# Fitting a Nanobody to a Bacillales Endonuclease

A protein surface rich in charged and polar side chains poses a chemical problem: water already serves these groups well, and a binder must repay the cost of displacing it. The site considered here, on a DNA/RNA non-specific endonuclease from Bacillales, combined a largely polar helix with neighboring lysines, arginines and a few hydrophobic residues.

The target sequence was: MSIQPKQGYTYTTDHYGRIVKVEASDLKYGEVKRNQYAQSNSGKPDRLSKDDGGHLIASIFKGSGDIDNLVPMNSQINRSGGKWYQLEQEWLAALRKDPPETVSVSIESIRYEGDSMRPTLFKIKYKIGDRRVKKVSIENKSGG

The starting nanobody was: EVQLVESGGGLVQAGGSLRLSCVASGIDIDDYQLAWYRQPPGNERDWVATILPYGTDYADSVKGRFTVSRDNAKNTLYLQMNSLEPEDTATYYCWDFESDIWGQGTLVTVSS

Computed backbone of the complex, before any changes:
């Protein structure tokens, strides 16, 4: 298991090189450039036809555009109105406040089946300002 | 246990207005992310609007016409729908992000 800091965020990988945990103790606001090649190639050959190359930490939060921050992610959960999208909108709203609220995020468990490079389940814990800690689970399928 | 109960649906003429309600129990809605979705007949469920402790967000198709709000004293989420179009015909659902609990839905029919 390996811990790799990137853009101030910490990524943990398993012995297959799969991302199993991401920690963003001080989530940032500000976009970095996307890497279309990395997005198109994330999780191959286990990527499904309806997957996006989904950012674990979105680019608007200064998440890396490199393969180490990308997983195959079902497009319904990732795009407008989906469960992953809704999670990111909550963080974005908090960071856009005047003054901004702090946001601490832990994608504390990314689950896989067998030796597949495609996640099946994401478990996320997060805290906004002084509010209570929130925990959510998102399945990597339509409806999440 | 979280429960969400929608009401206020009905038949309305195009250009009209309607306000939907979602009464919550088992959560304190001022501290939660809640949303309205709708399912047009024969179609998949579409996102409409989200209310957060820190703001609101809307699908492009309803911006400027729909307003989401809450009354914390009544533990109730509202969807004010103005300038209704036949394309707004759907069963409208209230949803709690954290528990992943849906209400039973309330039918809105917009006639031309």
């Amino acid at each position: 298991m390996s811990i790799q800091p990137k853009q101030g965020y910490t990524y943990t990988t398993d012995h297959y090189g799969r991302i199993v945990k991401v920690e963003a103790s001080d989530l940032k606001y500000g976009e970095v450039k996307r890497n279309q090649y990395a997005q198109s190639n994330s999780g191959k050959p286990d990527r499904l036809s309806k997957d996006d190359g989904g950012h674990l930490i979105a680019s608007i939060f200064k998440g890396s555009g490199d393969i180490d921050n990308l997983v195959p992610m079902n497009s319904q959960i990732n795009r407008s109105g989906g469960k992953w999208y809704q999670l990111e909108q909550e963080w974005l709203a908090a960071l856009r406040k005047d003054p901004p609220e702090t946001v601490s995020v832990s994608i504390e468990s990314i689950r896989y089946e067998g030796d597949s490079m495609r996640p099946t389940l994401f478990k996320i814990k997060y805290k906004i300002g002084d509010r209570r800690v929130k925990k959510v689970s998102i399945e990597n399928k339509s409806g999440g | 246990e979280v429960q969400l109960v929608e009401s206020g649906g009905g038949l309305v003429q195009a250009g009209g207005s309607l306000r939907l309600s979602c009464v919550a129990s088992g959560i304190d809605i001022d501290d939660y992310q809640l949303a309205w979705y709708r399912q047009p007949p024969g179609n998949e469920r579409d996102w409409v609007a989200t209310i957060l402790p820190y703001g609101t967000d809307y699908a492009d198709s309803v911006k400027g016409r729909f307003t989401v709000s809450r009354d914390n004293a009544k533990n109730t989420l509202y969807l004010q729908m103005n300038s209704l179009e036949p394309e707004d015909t759907a069963t409208y659902y209230c949803w709690d992000f954290e528990s992943d609990i849906w209400g039973q839905g309330t039918l809105v029919t917009v006639s031309s």

Residues are numbered sequentially along each chain, not by an antibody convention, and all mutations were in the nanobody. Structures and outcomes alike were computed, not measured, with each effect judged by comparing predicted interfaces. Each variant was built on, and compared with, the best design up to that point, called the working design.

## 1. D57L

Asp57, in the nanobody's CDR2, formed a hydrogen bond with target Tyr85. Replacing it with leucine was predicted to boost binding greatly, and the variant became the working design.

Leu57 packed against target Gln86 and Gln89, although the nanobody's Gln33 and Tyr37 lost hydrogen bonds to the target backbone. Glutamine has methylene groups beneath its polar tip, and covering these with leucine probably cost less than stripping water from a carboxylate.

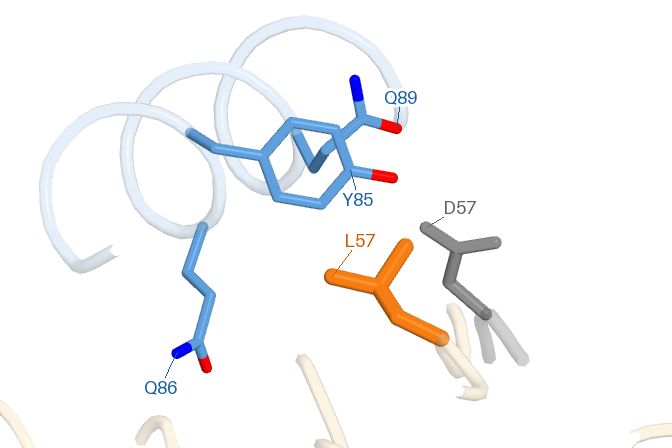
The D57L site with target Tyr85, Gln86 and Gln89, showing the old side chain in gray, the new in orange and target residues in blue. The close-ups each come from a single predicted structure, whose polar contacts are dashed; a bond that most other predictions lack is treated as absent in the text.

## 2. P53V

Pro53 of CDR2 lay against target Glu90 and Arg131. Valine here was computed to be favorable and was carried forward.

Val53 kept both contacts and added a hydrogen bond from its backbone to Glu90. Proline lacks an amide hydrogen, so restoring this donor plausibly helped.

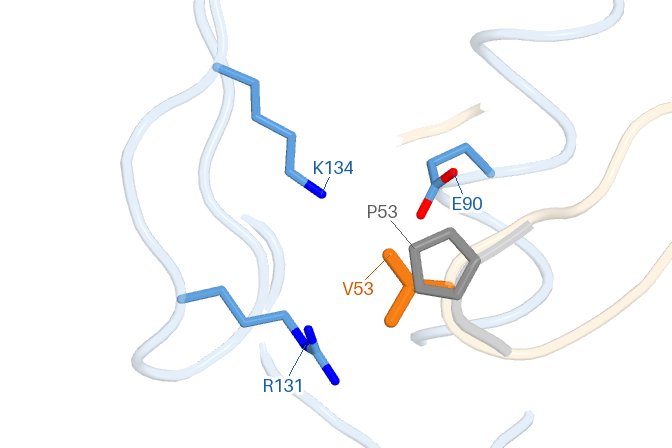
P53V beside target Glu90, Arg131 and Lys134.

## 3. V53H and W95E

Val53 touched target Glu90 and Arg131, while Trp95 in CDR3 rested on target Lys83. The double mutation was predicted to diminish binding and was discarded.

His53 hydrogen-bonded to Arg131 but lost Glu90, and Glu95 formed a salt bridge with Lys83. The new polar interactions apparently did not repay the lost packing and backbone bond, though either mutation could have been responsible.

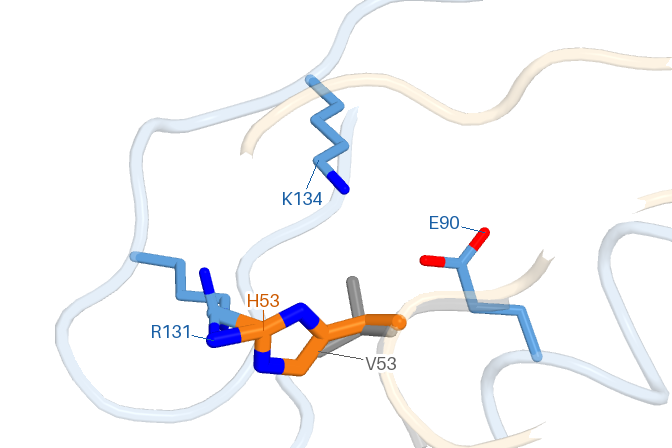
V53H near target Glu90, Arg131 and Lys134.

## 4. A35I and F97W

Ala35 in CDR1 only grazed target Gln86, whereas Phe97 in CDR3 packed against target Lys83, Gln86, Leu87, Val136 and Ile138. Enlarging both was computed to be unfavorable, so neither change was kept.

Ile35 still made little contact, and Trp97 lost Lys83 and Ile138. The indole may have fitted this partly hydrophobic patch poorly, but its effect was not isolated.

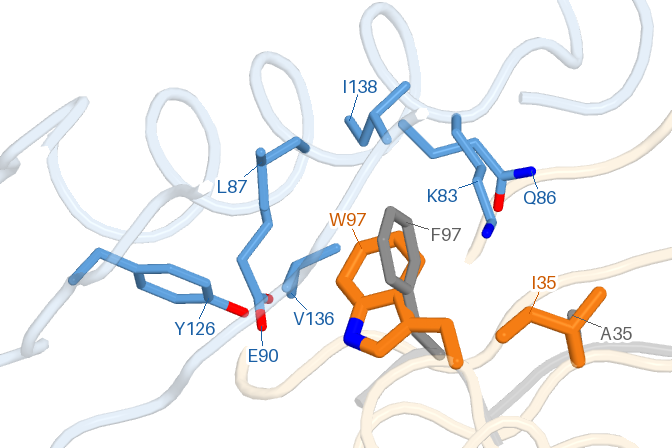
F97W and A35I with target Lys83, Gln86, Leu87, Val136 and Ile138.

## 5. Q33F and E98F

Gln33 in CDR1 hydrogen-bonded to the backbone of target Gln86. Glu98 in CDR3 formed a salt bridge with target Arg132, bonded to the Lys135 backbone and touched Lys134 and Val136. With phenylalanine at both positions, predicted binding was essentially unchanged, and the working design stood.

Phe33 packed on target Gln86, Leu87 and Glu90, and Phe98 on Tyr126 and Lys134. The added packing may have offset the lost polar bonds.

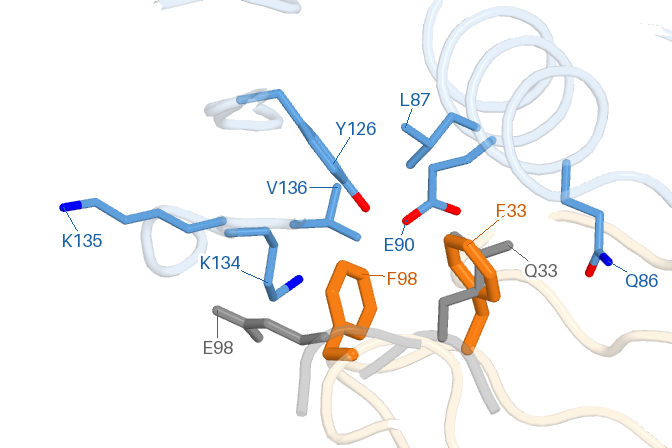
E98F and Q33F among target Gln86, Leu87, Glu90, Tyr126 and Lys134.

## 6. L52F

Leu52 in CDR2 covered target Gln89 and Glu90. Phenylalanine was computed to be roughly neutral and was not adopted.

The ring additionally reached Gln86, but the nanobody's Tyr32, Gln33 and Val53 lost hydrogen bonds, perhaps cancelling the gain.

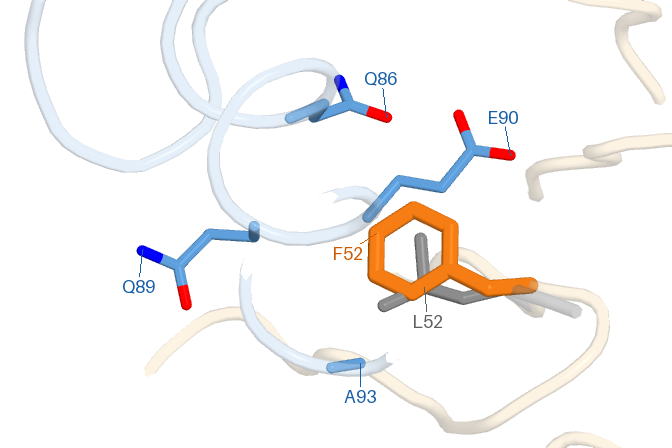
L52F against target Gln86, Gln89 and Glu90.

## 7. L57Y

Leu57 packed on target Gln86 and Gln89. Tyrosine in its place was predicted to diminish binding, and leucine stayed.

Tyr57 kept those contacts and added target Tyr85, while the nanobody's framework Trp47 lost touch with Gln86. The larger ring may have disturbed its neighbor, but the contacts did not clearly explain the result.

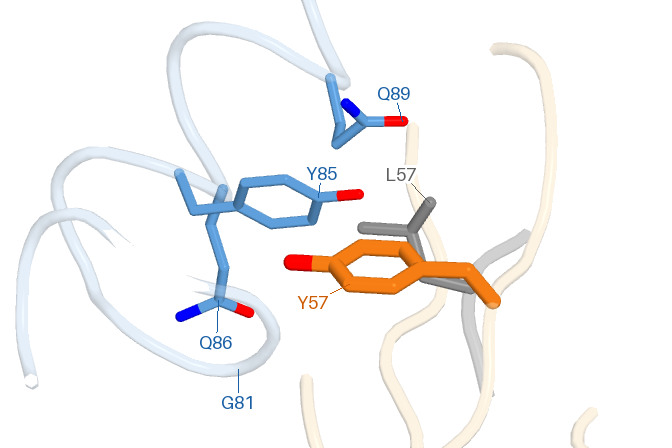
L57Y with target Tyr85, Gln86 and Gln89.

## 8. L52D

Leu52, lying over target Gln89 and Glu90, was next changed to aspartate. This was computed to be highly unfavorable and was rejected.

No reliable bound arrangement emerged, so new contacts could not be assigned. The mutation probably both removed hydrophobic cover and brought a negative charge close to Glu90.

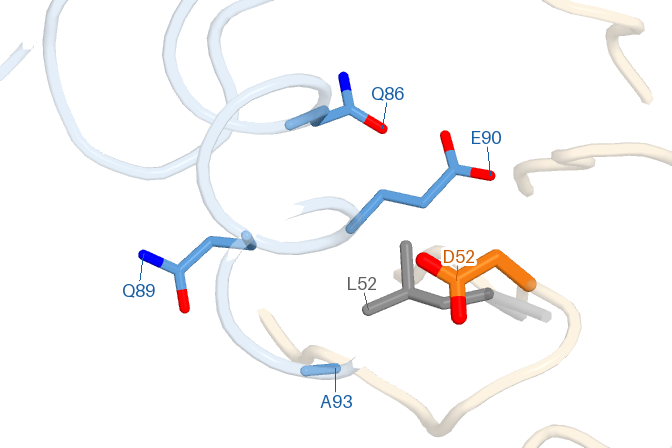
The L52D site with target Gln86, Gln89, Glu90 and Ala93.

## 9. L52P

The same leucine, packed on target Gln89 and Glu90, was replaced by proline. The mutation was predicted to diminish binding and was set aside.

Pro52 reached only Glu90, and the adjacent Val53 lost its hold on that residue. Proline's short reach and constrained backbone likely shifted CDR2 on the helix.

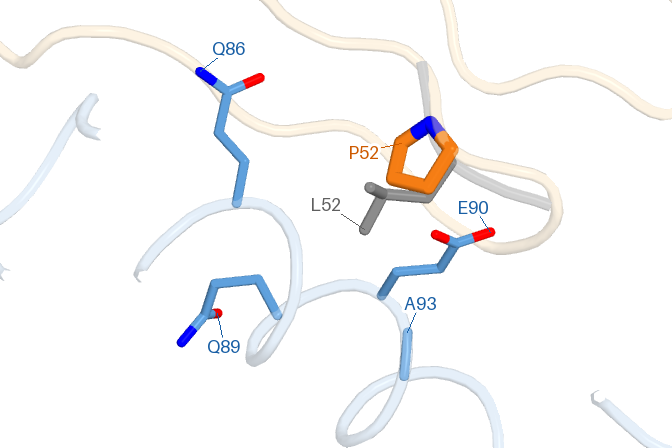
L52P near target Gln89 and Glu90.

## 10. Q33I and F97L

Gln33 bonded to the backbone of target Gln86, and Phe97 occupied the patch around target Leu87 and Val136. Together, the two aliphatic replacements were predicted to boost binding, and both entered the working design.

Ile33 packed on target Glu90, and Leu97 kept the phenylalanine's contacts except Ile138. In the nanobody's framework, Tyr37 regained its bond to the target Gly81 backbone and Trp47 reached target Ser80. The nanobody may have seated better overall, though neither mutation could be credited alone.

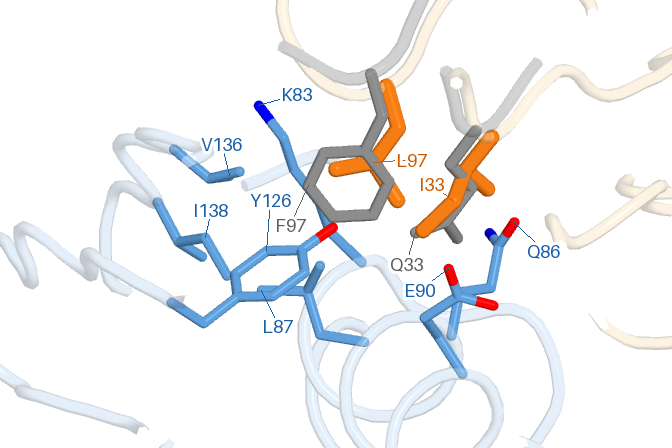
F97L and Q33I with target Lys83, Gln86, Leu87, Glu90 and Val136.

## 11. Y32V and Y54N

Tyr32 in CDR1 packed on and hydrogen-bonded to target Arg132. Tyr54 in CDR2 touched target Ala93, Ala94, Lys97 and Glu101, bonding to Glu101 and Arg131. Shrinking both left predicted binding about level, and the tyrosines were retained.

Val32 scarcely reached Arg132, but Asn54 bonded to Lys97 and Glu101, which may have compensated.

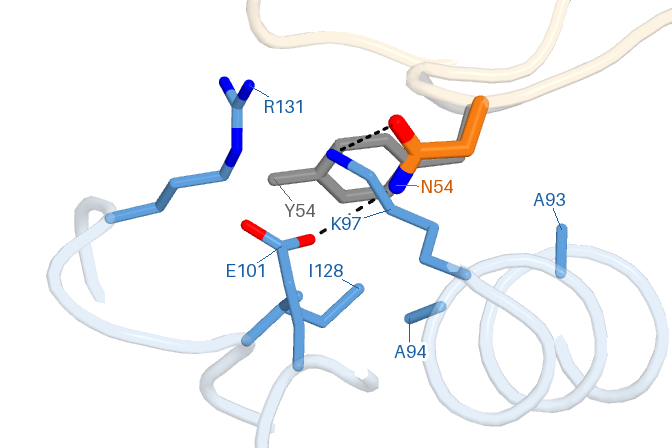
Y54N beside target Ala93, Lys97, Glu101 and Arg131.

## 12. D100S

Asp100 in CDR3 formed a salt bridge with target Lys83. Serine made no appreciable computed difference, so aspartate remained.

Ser100 hydrogen-bonded to the same lysine, suggesting that a neutral polar partner sufficed.

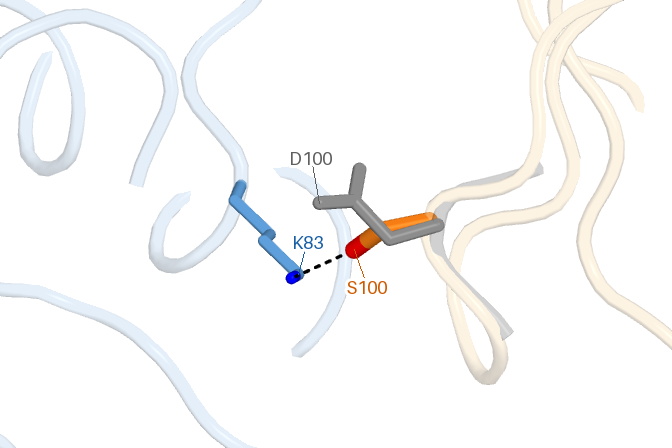
D100S next to target Lys83.

## 13. I33Q and V53P

Ile33 and Val53 both packed on target Glu90, and Val53 also bonded to it and touched Arg131. Restoring the starting residues was predicted to diminish binding sharply, and the working design was kept.

Gln33 still touched Glu90, but Pro53 retained only Arg131, and the nanobody's Asp31 lost a salt bridge to target Lys134. The result agreed with the earlier preference for valine, without separating the mutations.

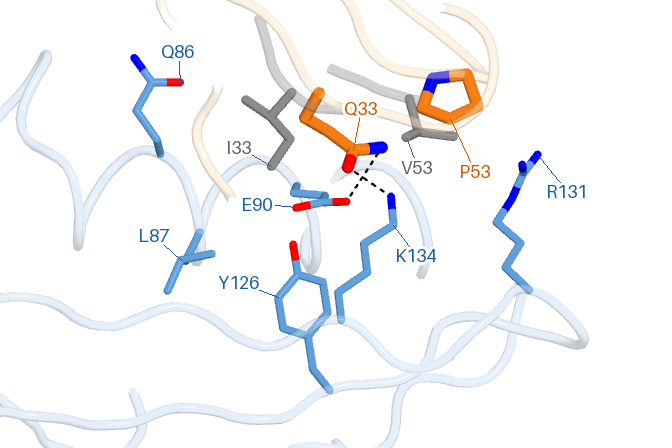
I33Q and V53P with target Glu90, Arg131 and Lys134.

## 14. Y32F and T50V

Tyr32 hydrogen-bonded to target Arg132, and Thr50 in CDR2 to target Gln86. Removing both hydroxyl groups was computed to be unfavorable, and the variant was dropped.

Phe32 and Val50 preserved the packing but lost the bonds, and the nanobody's Tyr37 lost its bond to target Gly81. Because Tyr32 had seemed dispensable in variant 11, Thr50 was the likelier cause, though neither was tested alone.

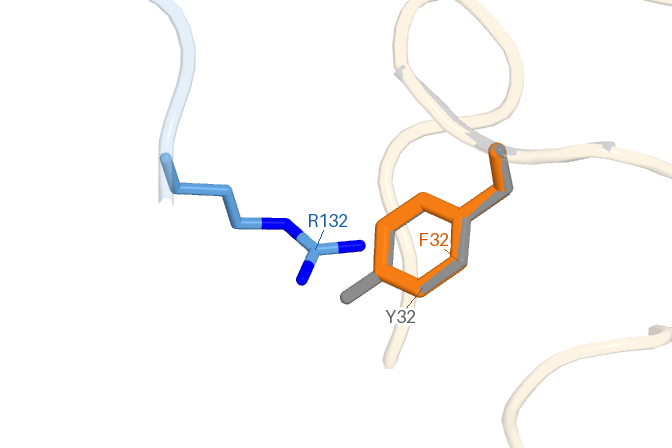
Y32F beside target Arg132.

## 15. I33F

Ile33 rested on target Glu90. Phenylalanine was predicted to diminish binding here, so isoleucine was retained.

Phe33 also reached target Gln86, but the nanobody's Tyr37, Trp47 and Thr50 lost contacts with target Gly81, Ser80 and Gln86, respectively. The ring probably altered how the framework sat, a cost that Leu97's different surroundings or the accompanying E98F could have hidden in variant 5.

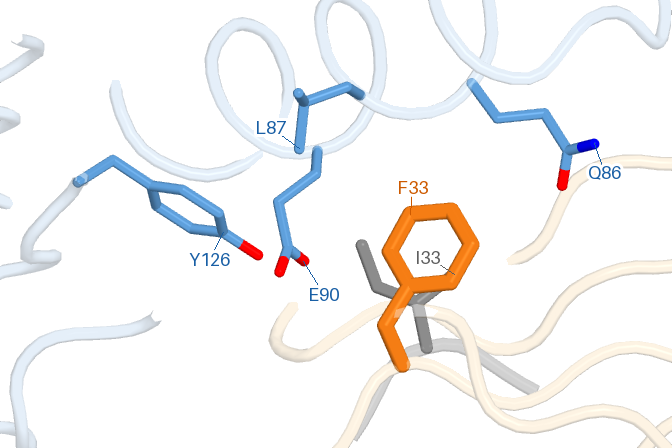
I33F near target Gln86, Leu87 and Glu90.

## What the Target Asks of a Binder

The best design was variant 10, which carried Q33I, P53V, D57L and F97L and was predicted to bind far better than the starting nanobody, with a confidently modelled interface.

Its sequence was: EVQLVESGGGLVQAGGSLRLSCVASGIDIDDYILAWYRQPPGNERDWVATILVYGTLYADSVKGRFTVSRDNAKNTLYLQMNSLEPEDTATYYCWDLESDIWGQGTLVTVSS

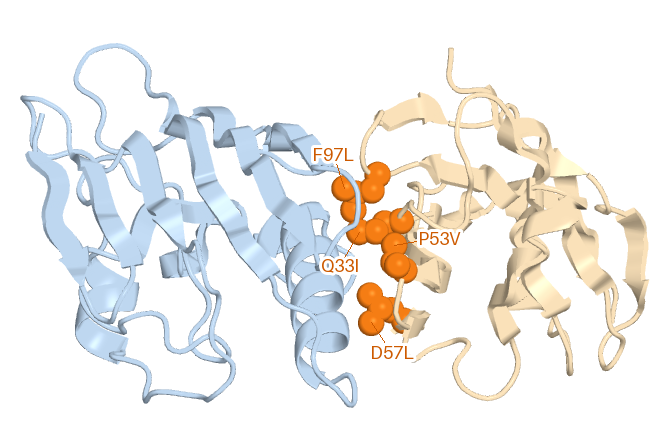
The final complex, with the target in pale blue, the nanobody in pale orange and side chains that differ from the start as orange spheres.

The predictions favored medium-sized aliphatic side chains against the target helix bearing Gln86, Gln89 and Glu90: leucine at nanobody positions 52 and 57, valine with its backbone donor at 53, and Ile33 paired with Leu97, which reached target Leu87 and Val136. Around this core, they favored keeping Trp95 over target Lys83 and a hydroxyl at 50 for target Gln86, although both were tested only in double mutants. The nanobody's Asp31, Glu98 and Asp100 met the target's arginines and lysines, but charge at 98 and 100 appeared replaceable.

The predictions disfavored aspartate at 52 or 57, proline at 52 or 53, and aromatic rings at 57 or, alongside Leu97, at 33. On this polar surface, close-fitting hydrophobic cover generally fared better in the models than added bulk or charge.